Residue replacements in a minibinder against a putative iron-regulated membrane protein

The target is a putative iron-regulated membrane protein from Aureimonas pseudogalii.

Target sequence, possibly a single domain: MPDIYAIAVSVTELAQPGIKPKDLIEAVRERHPAASKKQIVRGAFMAVITQVEAEPGKAARMHEAAISGVFDDSEPRSSGKGMKYNKKTPKSEK

Starting binder sequence: SEEEAAEEDEEEIASAVRAAGGSPRIAFHAMYRILQRVVRRGSRRRRRRAKRRALYYTNLVLQ

All structures and effects on binding described here are a model's predictions, and none has been measured.

What is the expected effect of the binder replacement A54T? It is expected to enhance binding, and the variant becomes the working design. Both alanine and threonine at this third-helix position rest against target I49, and the larger threonine may fill the space better. Elsewhere, binder L35 gains target V52, while binder F28 and T58 lose target F71 and R42, respectively.

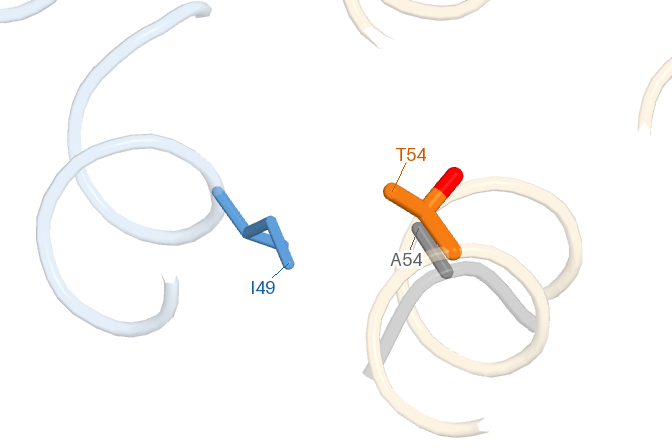
A54T beside target I49, with the old side chain gray, the new one orange and target residues blue. Throughout, dashed lines are the polar contacts of just the one model drawn; a bond that most other predictions lack is treated as absent in the text.

How does Y32T+Q63Y compare with the working design in affinity? It is predicted to fall far short, with no reliable placement on the target. Binder Y32, in the second helix, lies against target V48 and H63 and hydrogen-bonds to the backbone of A60, whereas the binder's terminal Q63 only grazes target K38 and R42. Losing the ring at 32 is a plausible cause, but this round cannot separate the replacements.

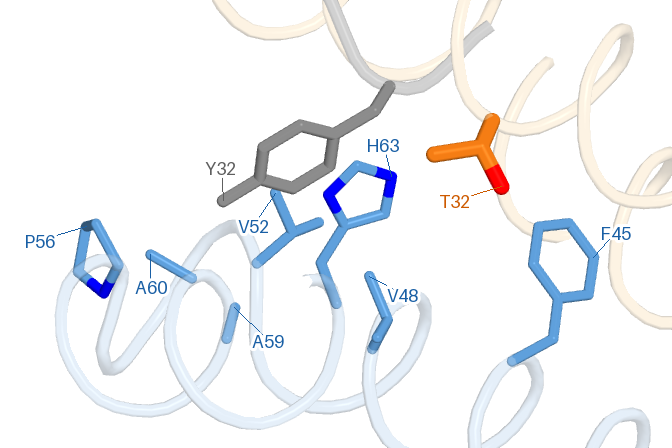
Y32T with target F45, V48, A60 and H63.

If the working design acquires P24Y+Q36M, which way does predicted binding move? Sharply downward, and no dependable complex emerges. In the binder's second helix, P24 meets target V70 and Q36 brushes target V52. A bulky tyrosine may not fit where proline sits, though the methionine could also contribute.

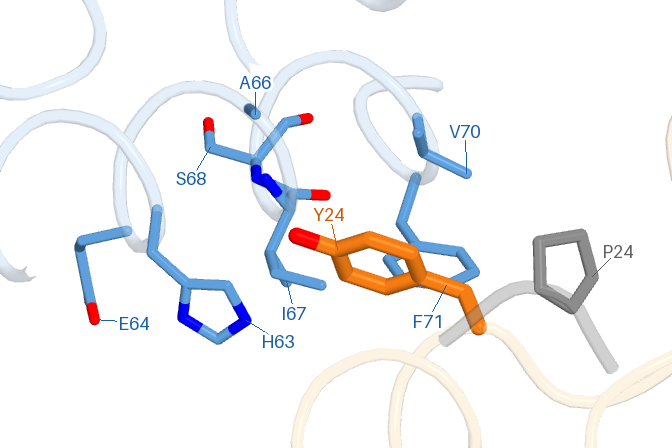
P24Y overlaid on the earlier pose, near target I67, V70 and F71.

How is the thermodynamic favourability of binding affected by F28M+A30S? It is computed to drop steeply, leaving the binder's position uncertain. In the second helix, binder F28 presses against target F45 and V70, while binder A30 has no lasting contact. Flexible methionine may substitute poorly for the flat ring, and serine may weaken the helix.

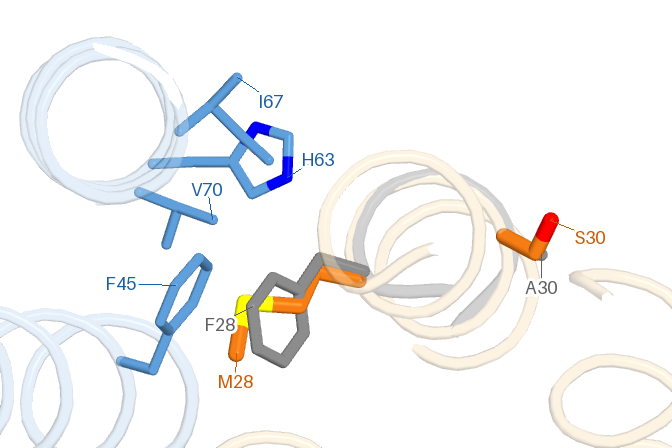
F28M+A30S overlaid on the earlier pose, with target F45, H63, I67 and V70.

Would R47P+L62E be worth keeping for binding purposes? No, predicted binding declines greatly, and the model finds no convincing arrangement. In the third helix, binder R47 forms a salt bridge with target E53, and binder L62 sits against target V41 and R42. Proline cannot make that bridge and tends to disrupt helices, while glutamate brings charge to a nonpolar contact. Either could be responsible.

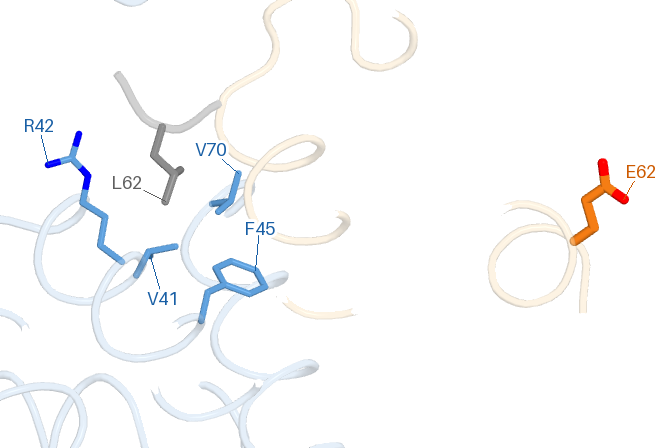
L62E overlaid on the earlier pose, near target V41, R42 and F45.

What effect should E2D+T54L have on binding? The pair is expected to enhance it, and both are carried into the working design. Binder position 2, in the first helix, makes no steady target contact before or after. Binder L54 only skims target I49, which threonine meets more fully, but binder F28 gains target V41 and F71, and binder T58 regains target R42. Leucine may help the helices settle against the target, although neither replacement can take sole credit.

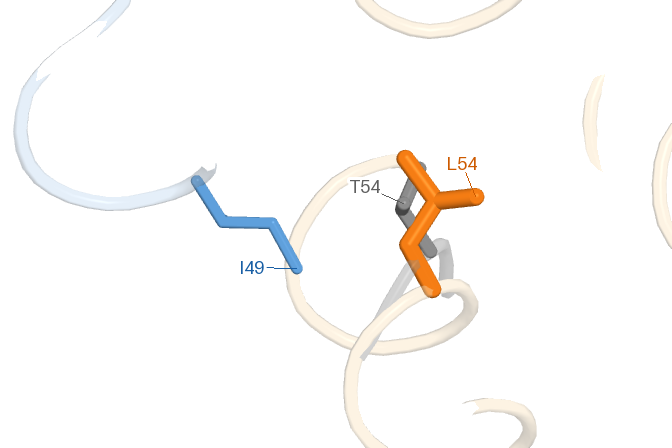
T54L beside target I49.

How does the affinity of the L35A variant compare with that of the working design? It falls far short in the prediction. Binder L35, in the second helix, nestles among target V48, I49 and V52, whereas alanine scarcely reaches V52. Other contacts are both gained and lost, but the likeliest cause is that this hydrophobic patch is left poorly covered.

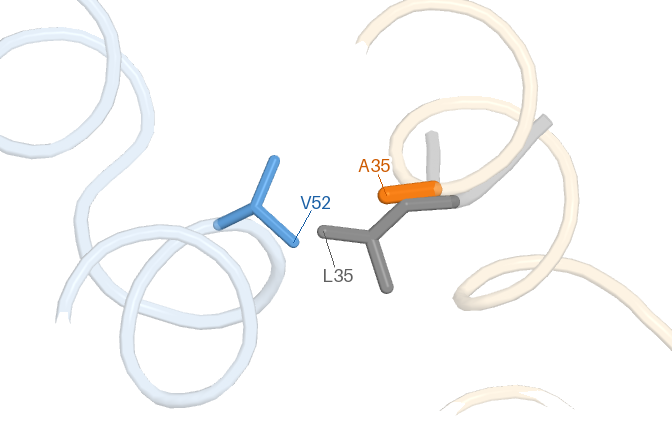
L35A near target V52, with the old binder overlaid on the new pose.

Suppose the working design takes on N59Y: where does binding go? Far downward, the model predicts. Binder N59, in the third helix, hydrogen-bonds to target R42. With tyrosine, the binder shifts, the new ring lightly meets target G18 and I19, and binder P24 and F28 lose target F71. The site beside target R42 seems to suit a small polar side chain.

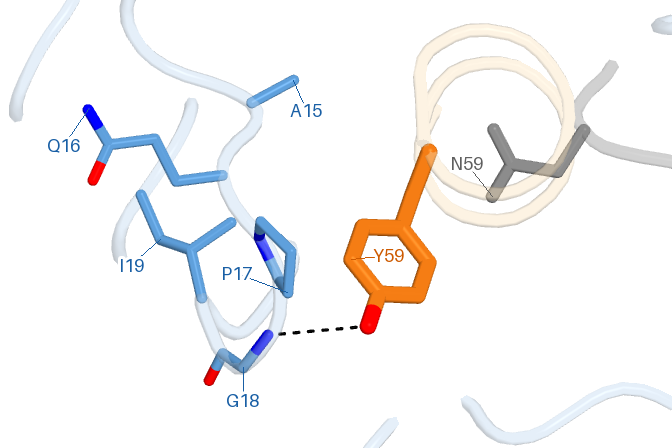
N59Y near target G18 and I19, with the old binder overlaid on the new pose.

What does K51L do to the favourability of binding? It is predicted to go down greatly. Binder K51, in the third helix, lies along target I49 and forms a salt bridge with target E53. Leucine keeps the I49 contact but cannot pair with the acid, which suggests that the charge matters. Binder F28 and T58 also lose target V41 and R42, respectively.

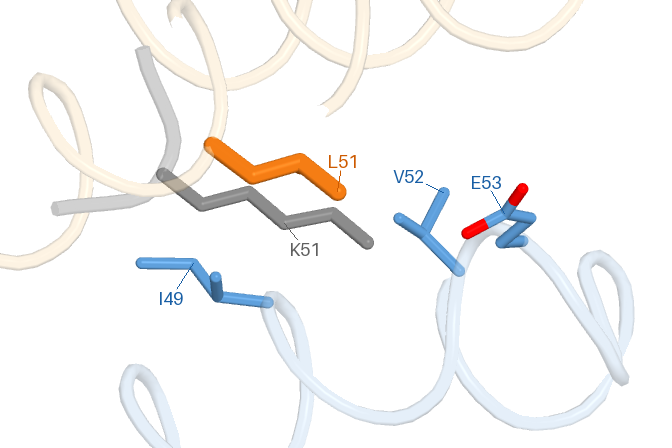
K51L with target I49, V52 and E53.

If Q63E were adopted, would it be worth keeping? No, modelled binding declines. At the binder's end, glutamine lightly touches target K38 and R42, and glutamate retains only a faint contact with K38. Binder R47 also fits less closely against target E53. An acid near basic residues looks attractive, but no new salt bridge appears, and the contacts do not clearly explain the decline.

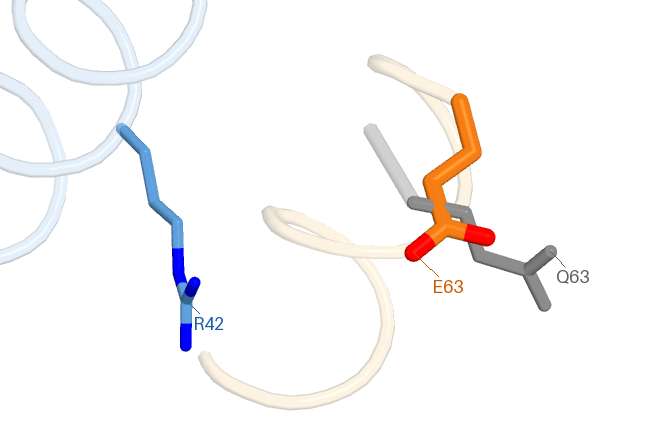
Q63E near target R42.

What is the expected effect of L54V? It is expected to diminish binding greatly. Valine sits more firmly against target I49 than binder L54 does, yet binder F28 loses target V41 and binder T58 loses target R42. Both of those contacts appear with E2D+T54L, so position 54 may matter more for how it seats the helices than for its own contact.

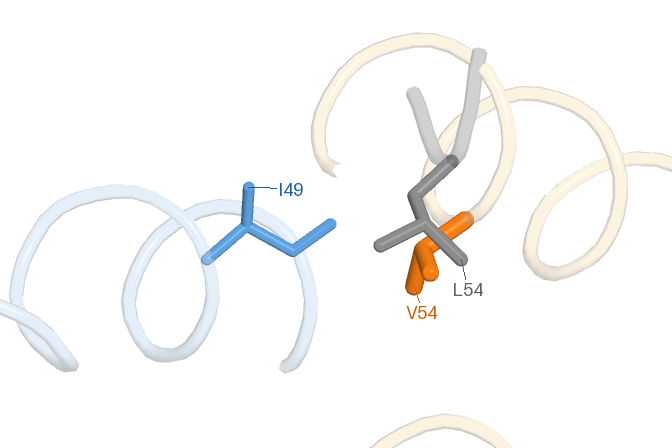
L54V beside target I49.

How does Y32F+L62F measure up to the working design in affinity? It is computed to fall far short. Binder F32 keeps tyrosine's contacts with target F45, V48 and H63 and adds A60, while binder F62 still meets target V41 and R42. Binder K51 loosens against target E53, but the contacts explain little of so large a drop. The missing hydroxyl at 32 or the extra bulk at 62 could be involved.

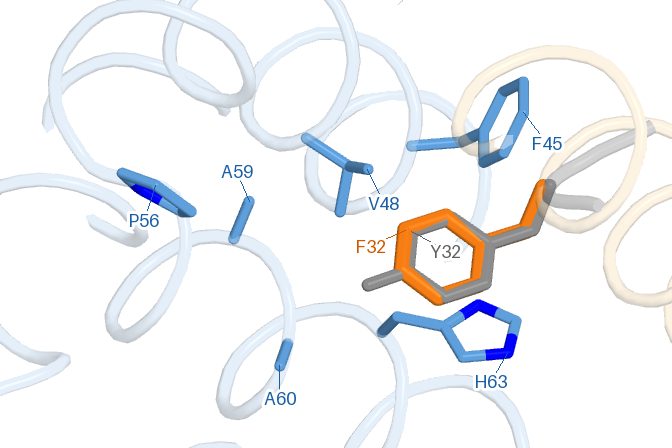
Y32F with target F45, V48, A60 and H63.

With Y32T+R47N in the working design, which direction would binding move? Steeply downward, by prediction, with no trustworthy bound structure. Threonine is probably too short to span target F45, V48 and H63 as binder Y32 does, and asparagine lacks the charge that pairs binder R47 with target E53. Both rounds containing Y32T fare badly, but neither tests it alone.

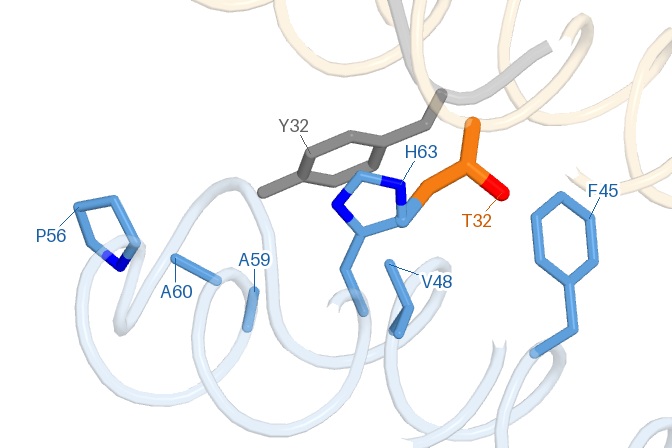
Y32T among target F45, V48 and H63.

How does L62I affect the thermodynamic favourability of binding? It is predicted to be about the same, and the working design keeps L62. Isoleucine preserves the contacts with target V41 and R42 and adds K38, while binder P24 and F28 lose target F71. A nonpolar side chain of the same size appears to serve about equally well.

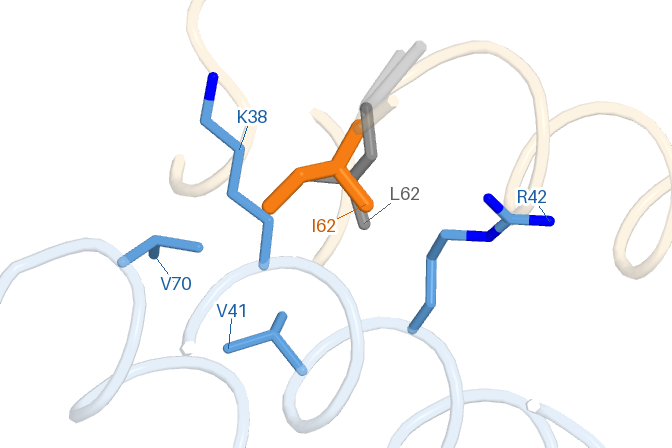
L62I with target K38, V41 and R42.

Is L62Q worth adopting for the sake of binding? No, predicted binding declines greatly. The binder docks differently, with Q62 against target A15 and Q16 instead of V41 and R42. Since isoleucine is tolerated here, the likely inference is that a polar amide cannot replace the hydrophobic contact holding this end of the helix.

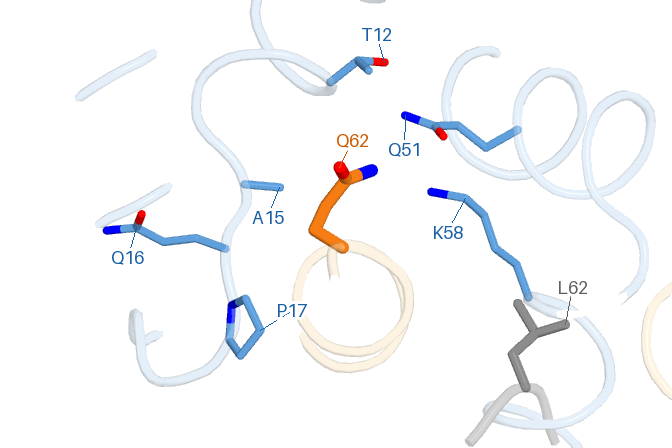
L62Q near target A15 and Q16, with the old binder overlaid on the new pose.

What is H29F+L35F expected to do to binding? It is expected to diminish it greatly, and the binder cannot be placed with any certainty. In the second helix, binder H29 leans on target I67, and binder L35 fits among target V48, I49 and V52. Phenylalanine may crowd either site, and this round does not reveal which.

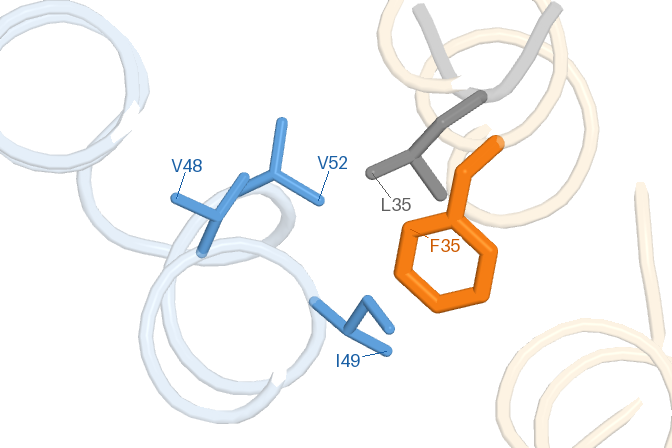
L35F with target V48, I49 and V52.

The best design overall comes from A54T followed by E2D+T54L, a net change of E2D+A54L. It is predicted to bind far better than the starting design, and its interface is modelled with confidence.

Final binder sequence: SDEEAAEEDEEEIASAVRAAGGSPRIAFHAMYRILQRVVRRGSRRRRRRAKRRLLYYTNLVLQ

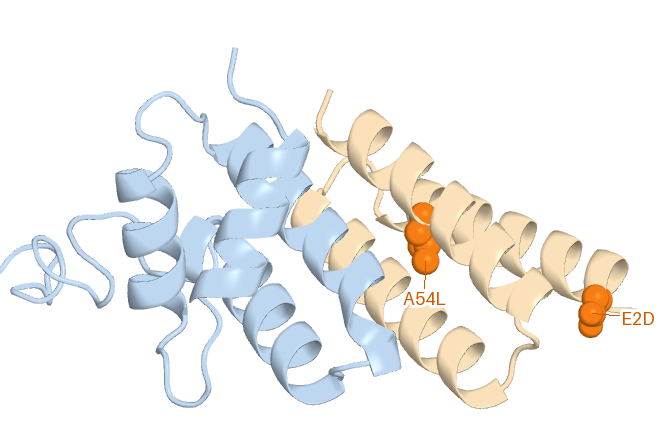
The whole final complex, with the target pale blue, the binder pale orange and the E2D+A54L side chains as orange spheres.

The predictions favor a binder whose second and third helices cover the target's hydrophobic surface. At the centre, they favor leucine at binder 35 against target V48, I49 and V52, and leucine or isoleucine at binder 62 against target V41 and R42. Binder F28 and Y32 set aromatic rings against target F45, although the evidence for keeping them comes only from paired replacements. Leucine is preferred at binder 54, apparently as indirect support.

Around this core, the predictions favor positive side chains facing target E53, namely binder K51 and, less certainly, R47, together with a small hydrogen-bonding residue such as binder N59 facing target R42. In the binder, they argue against alanine at 35, leucine at 51, valine at 54, tyrosine at 59, glutamine at 62 and glutamate at 63. New aromatic bulk at binder 24, 29, 35 or 62 also calls for caution, though each is tested only alongside another replacement.